Designing a minibinder against the UPF0102 protein GJ672_07755

The surface covered by the binder combined a largely nonpolar helix face, an arginine-bearing loop, and neighboring strands and loops with both charged and nonpolar side chains. It belonged to the UPF0102 protein GJ672_07755 from Gammaproteobacteria, and the binder was a helical miniprotein of 80 residues. Every structure and binding outcome described here was predicted by computation, and none was measured.

Target sequence: MTGRRSGDIGRAAEDRALAHLQAAGLTLRERNFRLRRGEIDLVMQDGDEIAFVEVRARQPGQFGDGVESITRGKRSRLVAAAAGWLQRQHGEPATRFDVVAVSPDGAIEWIVDAFRADD

Starting binder sequence: RRRRRRRHRQFMDVALELLDDDDDEAFEIIRYAIRRAFRRYRDFLPDDKVREIRDFLRNRDRRLRKAILREIVEFLRRLD

In silico complex, binder last:
Amino acid sequence: MTGRRSGDIGRAAEDRALAHLQAAGLTLRERNFRLRRGEIDLVMQDGDEIAFVEVRARQPGQFGDGVESITRGKRSRLVAAAAGWLQRQHGEPATRFDVVAVSPDGAIEWIVDAFRADD
Amino acid sequence: RRRRRRRHRQFMDVALELLDDDDDEAFEIIRYAIRRAFRRYRDFLPDDKVREIRDFLRNRDRRLRKAILREIVEFLRRLD
Repeated sequence: MTGRRSGDIGRAAEDRALAHLQAAGLTLRERNFRLRRGEIDLVMQDGDEIAFVEVRARQPGQFGDGVESITRGKRSRLVAAAAGWLQRQHGEPATRFDVVAVSPDGAIEWIVDAFRADD
Repeated sequence: RRRRRRRHRQFMDVALELLDDDDDEAFEIIRYAIRRAFRRYRDFLPDDKVREIRDFLRNRDRRLRKAILREIVEFLRRLD
């Protein structure tokens, strides 16, 4: 009898996302950074740029990009958390926000710079 | 014509949302957003605004008046 919790599923998706990003050459700066106003699943270094990564675990049969389902409130909380993290750093690195969607079968969809498509 | 990226505006939008909050976390988030925008737009600011923002950024007093903070945030946000 398994006592699996939704947190365990989210952690597995996060672990897969991290492995995928590391295989692509990014290095982990911090994981599960939290403030009262928001949180960041993964903070990754990509050359001179910091990528703040939101990890989404897709449900079976679920279709649609994680970007399309991210609410304005969730975006604001992610940006607030990023500001808090950056305030603690030396310098002012270039930044972006990425989304990594992880399917139940482990497939990865990595959307680089997910918040720039506001045309 | 290419669309310019809005990375600094995202932070200023969040700063605007937090202006009525009194806690240290909100203040530090707002301070970061101002510092980032100031460095990006310093050369385009009137001298009195450069002085005002520089004085704010040098002042470590966390009890800044909200009206002054709001003025700075709204001014920098409009530079988009």

Each variant was made from the best design so far, the incumbent, and compared with it. Substitutions always refer to the binder.

The first variant was Q10Y+F11S, in helix 1. Q10 lay against target V79 and F115 and hydrogen-bonded to the F115 backbone, while F11 covered target V79, A82, A83 and L86. The variant ranked far worse than the start. It had no reliable bound pose. Serine probably left the nonpolar patch uncovered, although the bulkier tyrosine could also have been responsible.

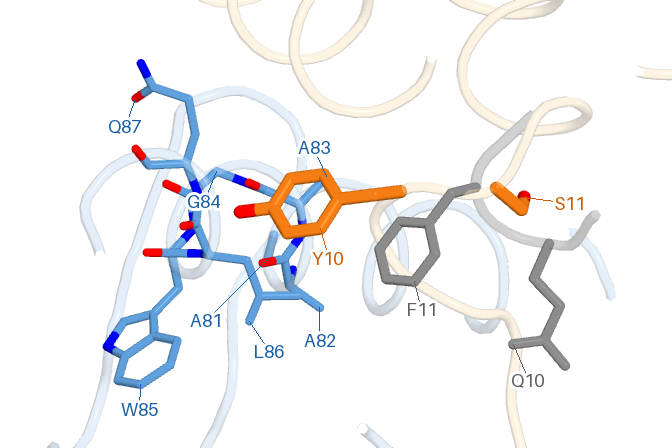
Q10Y+F11S is laid onto the earlier pose near target A82, A83 and L86, with old side chains gray, new ones orange and target residues blue. The close-ups each come from a single predicted structure, whose polar contacts are dashed; a bond that most other predictions lack is treated as absent in the text.

E25V changed a helix 2 glutamate that rested on target L35 and R36, hydrogen-bonded to the backbone of R36 and R37, and formed a salt bridge with R37. Computed binding went down sharply, and the binder could not be placed with confidence. A carboxylate can accept backbone hydrogen bonds while pairing with arginine, and valine's inability to do either was the likely cause.

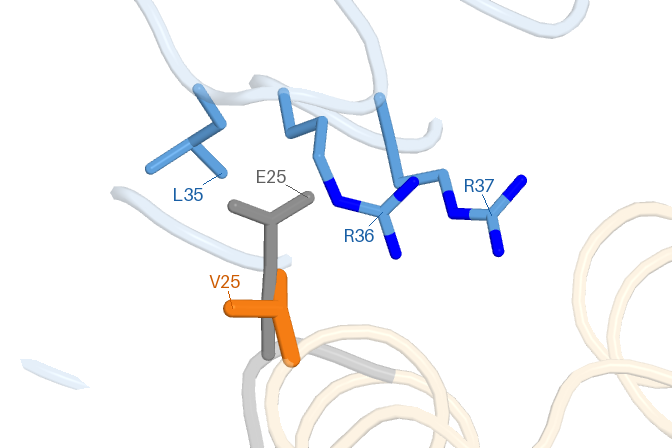
E25V is shown beside target L35, R36 and R37.

D23R+R36K altered binder D23, a loop residue salt-bridged to target R37, and binder R36, which hydrogen-bonded from helix 2 to target T95. This pair ranked far worse, leaving no dependable model of the complex. Charge reversal beside target R37 plausibly created repulsion, but the shorter lysine may also have failed to reach T95.

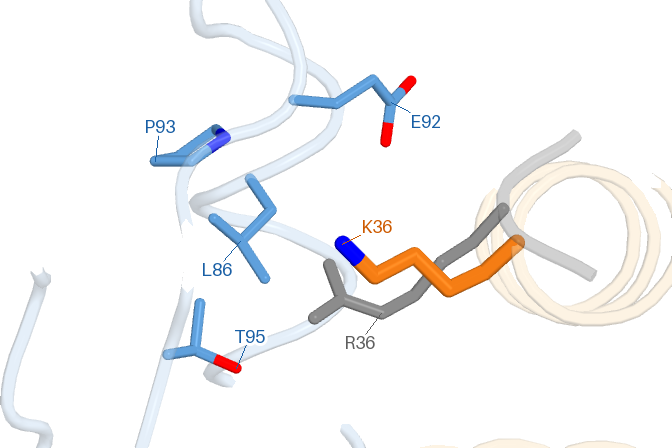
Binder R36K is shown with target L86, E92, P93 and T95.

In E25Y+R36Y, tyrosines replaced both the glutamate that held the target's arginine loop and the arginine bonded to target T95. The result was a large drop in computed binding. With the pose uncertain, no new contacts could be assigned. Loss of the carboxylate may have sufficed, given E25V, though the two substitutions were not separated.

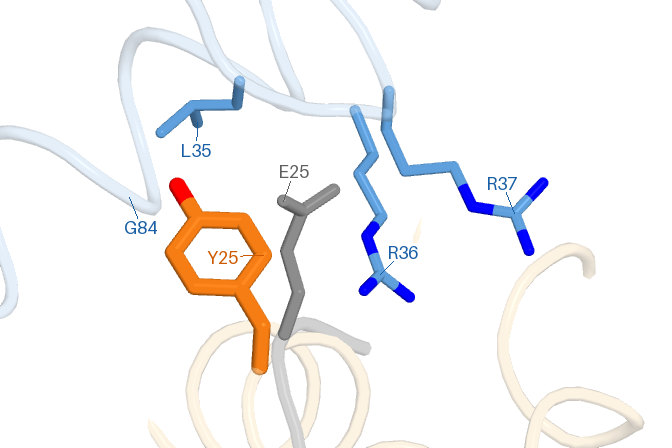
E25Y is shown among target L35, R36, R37 and G84.

R3N+E25W changed a helix 1 arginine that only grazed target D119, along with the glutamate bound to target L35, R36 and R37. It ranked far below the incumbent and yielded no trustworthy pose. Tryptophan's broad surface apparently could not stand in for the glutamate's polar bonds, although a contribution from R3N remained possible.

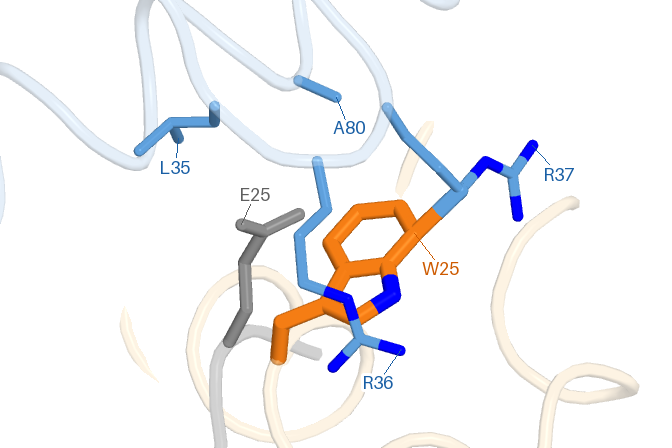
E25W is shown with target L35, R36, R37 and A80.

Both substitutions in I29W+R39M lay in helix 2, where I29 sat on target A80 and A83 and R39 leaned on target E92 in a salt bridge. Computed binding fell steeply, and no clear bound arrangement emerged. Tryptophan may have been too large for the close approach that alanines allow, and methionine had no charge to offer E92. Either could have explained the loss.

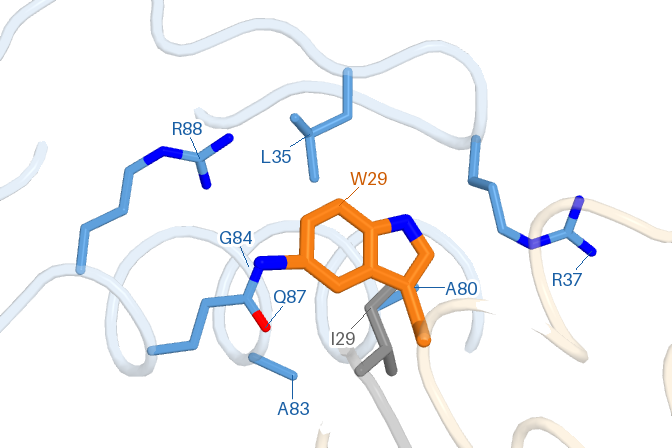
I29W is shown near target A80, A83, G84 and Q87.

R35H replaced another helix 2 arginine that formed a salt bridge with target E92. The variant ranked worse. Histidine made a hydrogen bond to E92 in place of the salt bridge, and binder E28 lost its hydrogen bond to target Q87. A short, mostly neutral side chain seemed a poorer partner for this glutamate than a long, positive one.

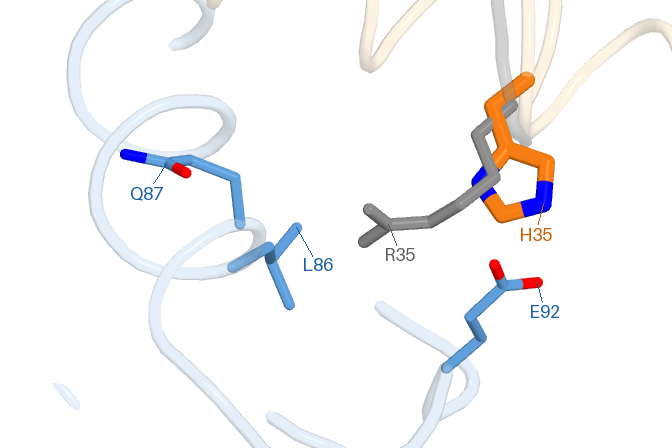
R35H is shown with target L86, Q87 and E92.

L18Q+E25L involved two neighbors of target R37: L18 pressed against it from helix 1, and E25 bound both its side chain and the loop backbone. Computed binding went far down, with no credible pose to inspect. Leucine at position 25 lacked the carboxylate, and glutamine at position 18 may also have weakened packing against the arginine's nonpolar stem.

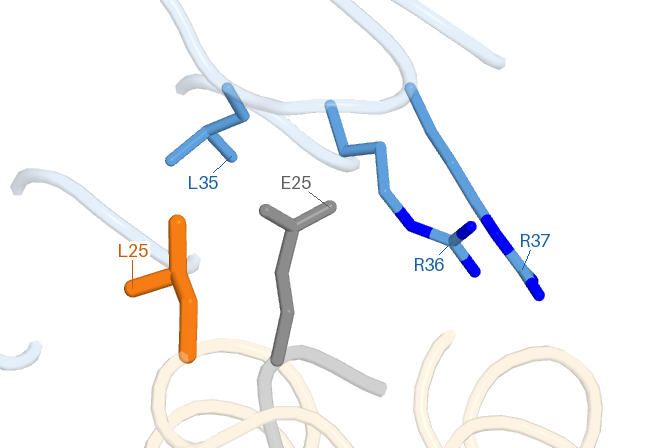
E25L is shown next to target L35, R36 and R37.

R4Q changed a helix 1 arginine that had no consistent contact with the target. This variant ranked better and became the incumbent. Q4 only brushed target A94, but nearby, binder R6 gained a salt bridge with target D113 and packing against R116, and binder R7 settled against target F97. The benefit was probably indirect, perhaps because removing one charge from a run of arginines let the others take up more useful positions.

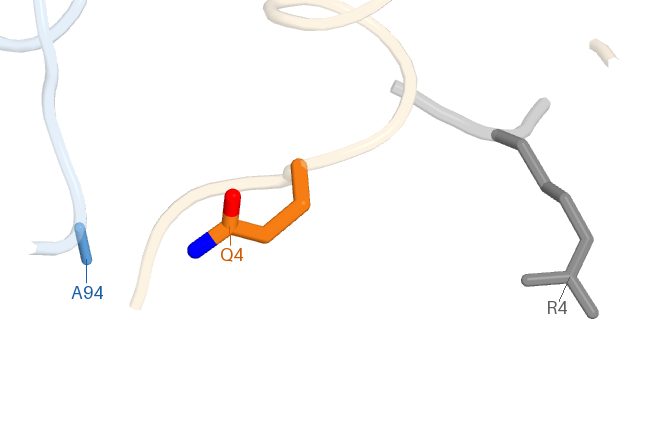
R4Q is shown near target A94, with the old binder laid onto the new pose.

F11H+E25Q was built on the design carrying R4Q. F11 covered target V79, A82, A83 and L86, and E25 retained its packing and polar bonds at the arginine loop. The pair ranked far worse, and its position on the target was unresolved. Glutamine kept roughly the shape of glutamate without the charge, while histidine offered a smaller, more polar ring to a nonpolar patch. Both changes were plausible causes.

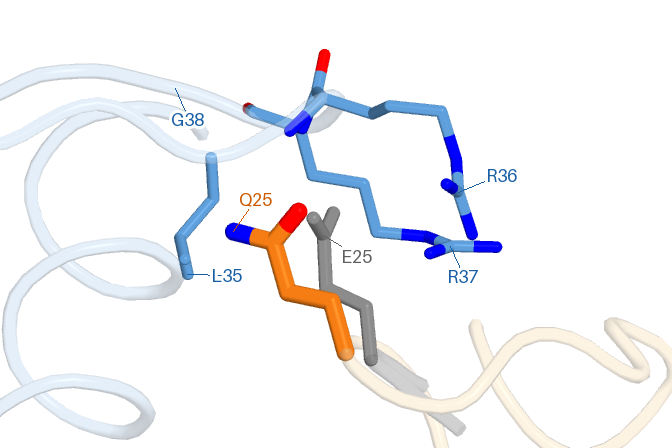
E25Q is shown with target L35, R36, R37 and G38, with the variant laid onto the earlier pose.

E25R+A26I changed the same loop-binding glutamate and the adjacent alanine, which made only marginal contact with target R37. Computed binding dropped heavily, and no convincing complex was predicted. An arginine facing target R36 and R37 would be expected to repel them, and isoleucine may have added crowding.

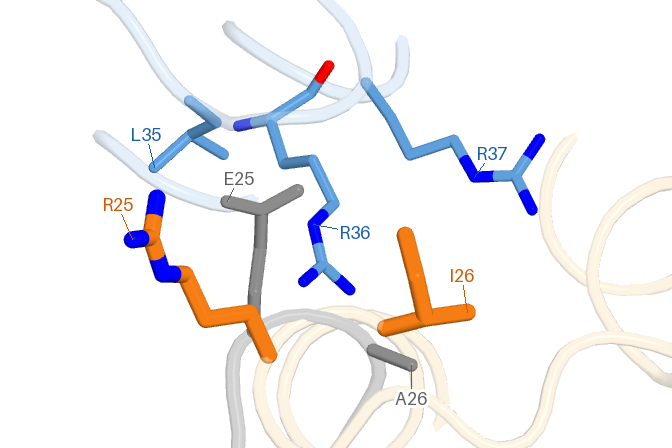
E25R+A26I is shown beside target L35, R36 and R37.

F44E+R65D introduced acidic residues in helix 2 and in a loop, at positions that had no lasting contact with the target. Computed binding went up, and both substitutions joined R4Q in the incumbent. Neither new residue engaged the target consistently, so the contacts did not explain the gain. A lower positive charge on this arginine-rich binder was one possibility, but neither substitution could be credited alone.

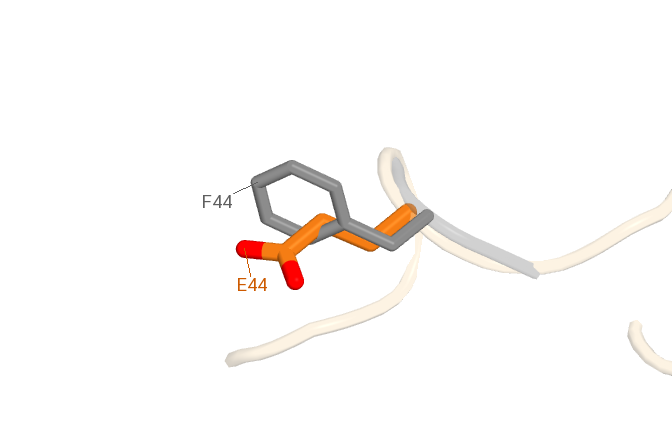
F44E is shown with no target residue close enough to be drawn.

In R6W+R40Y, aromatic residues replaced two arginines. R6 by then formed salt bridges with target D113 and D119 and lay against R116 and D119, whereas R40 in helix 2 skimmed target E92, P93 and A94. The variant ranked worse. W6 rested on target A117, and Y40 found no regular partner. Binder R3 also lost a salt bridge with target E49, and binder Q10 lost its packing on target V79. The new nonpolar contact apparently did not repay the lost charge pairs, though each substitution's share was unknown.

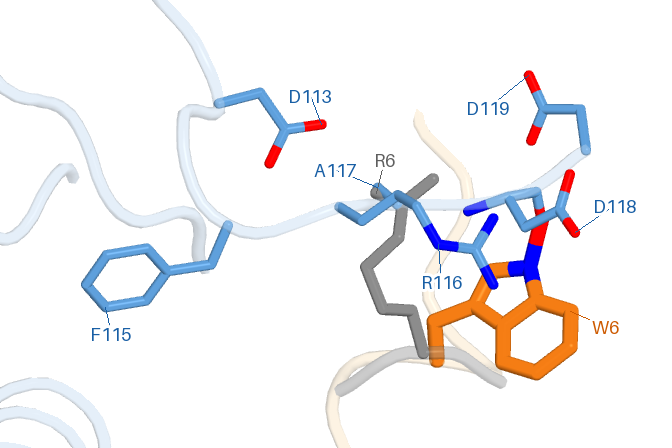
R6W is shown with target D113, R116, A117 and D119.

D21F replaced a loop aspartate that lay against target R37 and formed a salt bridge with it. Computed binding went down. Phenylalanine still touched R37, but the salt bridge was gone, as was a hydrogen bond from binder R35 to target Q87. This suggested that packing alone was not enough at position 21.

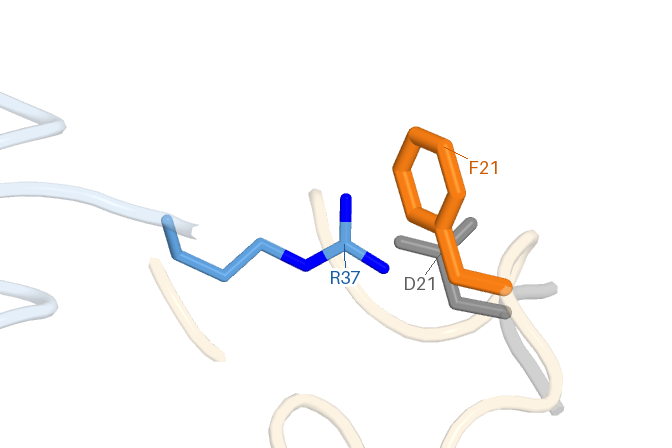
D21F is shown beside target R37.

D21E lengthened that same aspartate, the partner of target R37, by one methylene group. The ranking was essentially unchanged, and the incumbent kept D21. Glutamate preserved both the packing and the salt bridge. Taken with D21F, this implied that negative charge mattered more here than exact length.

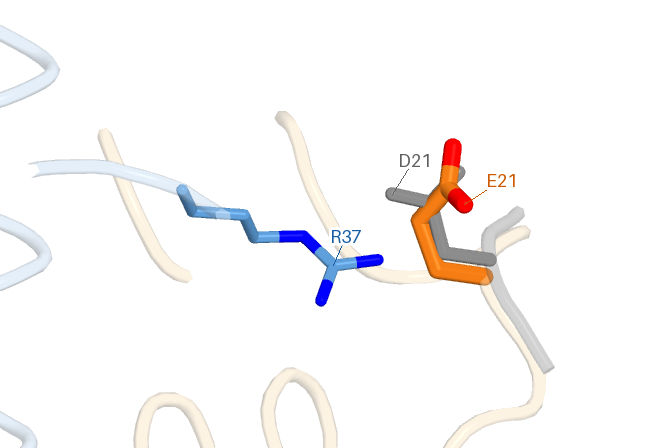
D21E is shown beside target R37.

R31T shortened a helix 2 residue that made only glancing contact with target Q87. Computed binding stayed about level, so the variant was not adopted. Threonine touched Q87 just as lightly, consistent with a peripheral position that contributed little directly.

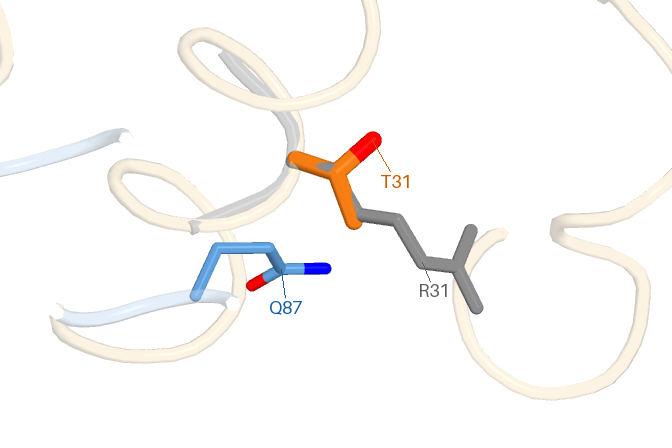
R31T is shown near target Q87.

R1D+R31T combined that substitution beside target Q87 with a charge reversal at the binder's N-terminus, where R1 had no persistent target contact. The pair ranked better and was carried forward. D1 made no stable contact, and T31 still only grazed Q87. Since R31T alone had been neutral, the gain pointed to R1D, by itself or together with T31. The contacts offered no explanation, although an acidic residue near the start of a helix can stabilize it and might have offset the adjacent arginines.

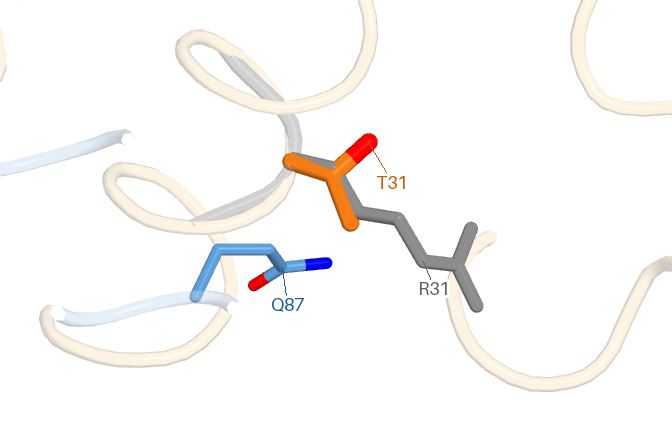
R31T, from R1D+R31T, is shown near target Q87.

The best design overall was therefore R1D+R4Q+R31T+F44E+R65D. It ranked far better than the start, and its interface was predicted with confidence.

Final binder sequence: DRRQRRRHRQFMDVALELLDDDDDEAFEIITYAIRRAFRRYRDELPDDKVREIRDFLRNRDRRLDKAILREIVEFLRRLD

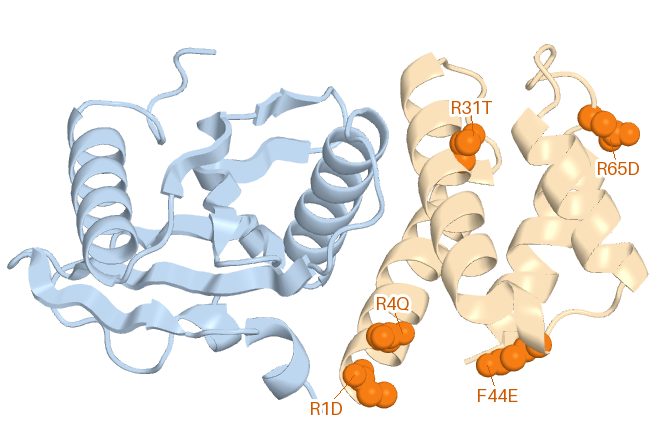
The whole final complex is shown with the target pale blue, the binder pale orange and the side chains that differ from the start as orange spheres.

The predictions favored a binder that met the target's R36 and R37 loop with acidic side chains at positions 21, 23 and 25, supported by L18. E25 bound both the loop backbone and the R37 side chain, and every variant that replaced it ranked far worse, although only E25V tested it alone. Position 21 accepted either aspartate or glutamate. Against the target helix from V79 to L86, the favored design placed the nonpolar or aromatic residues F11, V14, I29 and Y32. Variants with a more polar residue at 11 or a much larger one at 29 fared badly, though always alongside a second substitution.

Around this core, the predictions favored polar and basic partners: binder E28 and R35 for target Q87, binder R35 and R39 for target E92, and binder R3, R6 and R7 for target D113, with R3 also reaching target E49. The changes to avoid were those that removed or reversed a paired charge or disturbed the fit on the target helix. Every gain in computed binding came from a variant that left the central contacts in place and lowered the binder's net positive charge at positions with little or no target contact.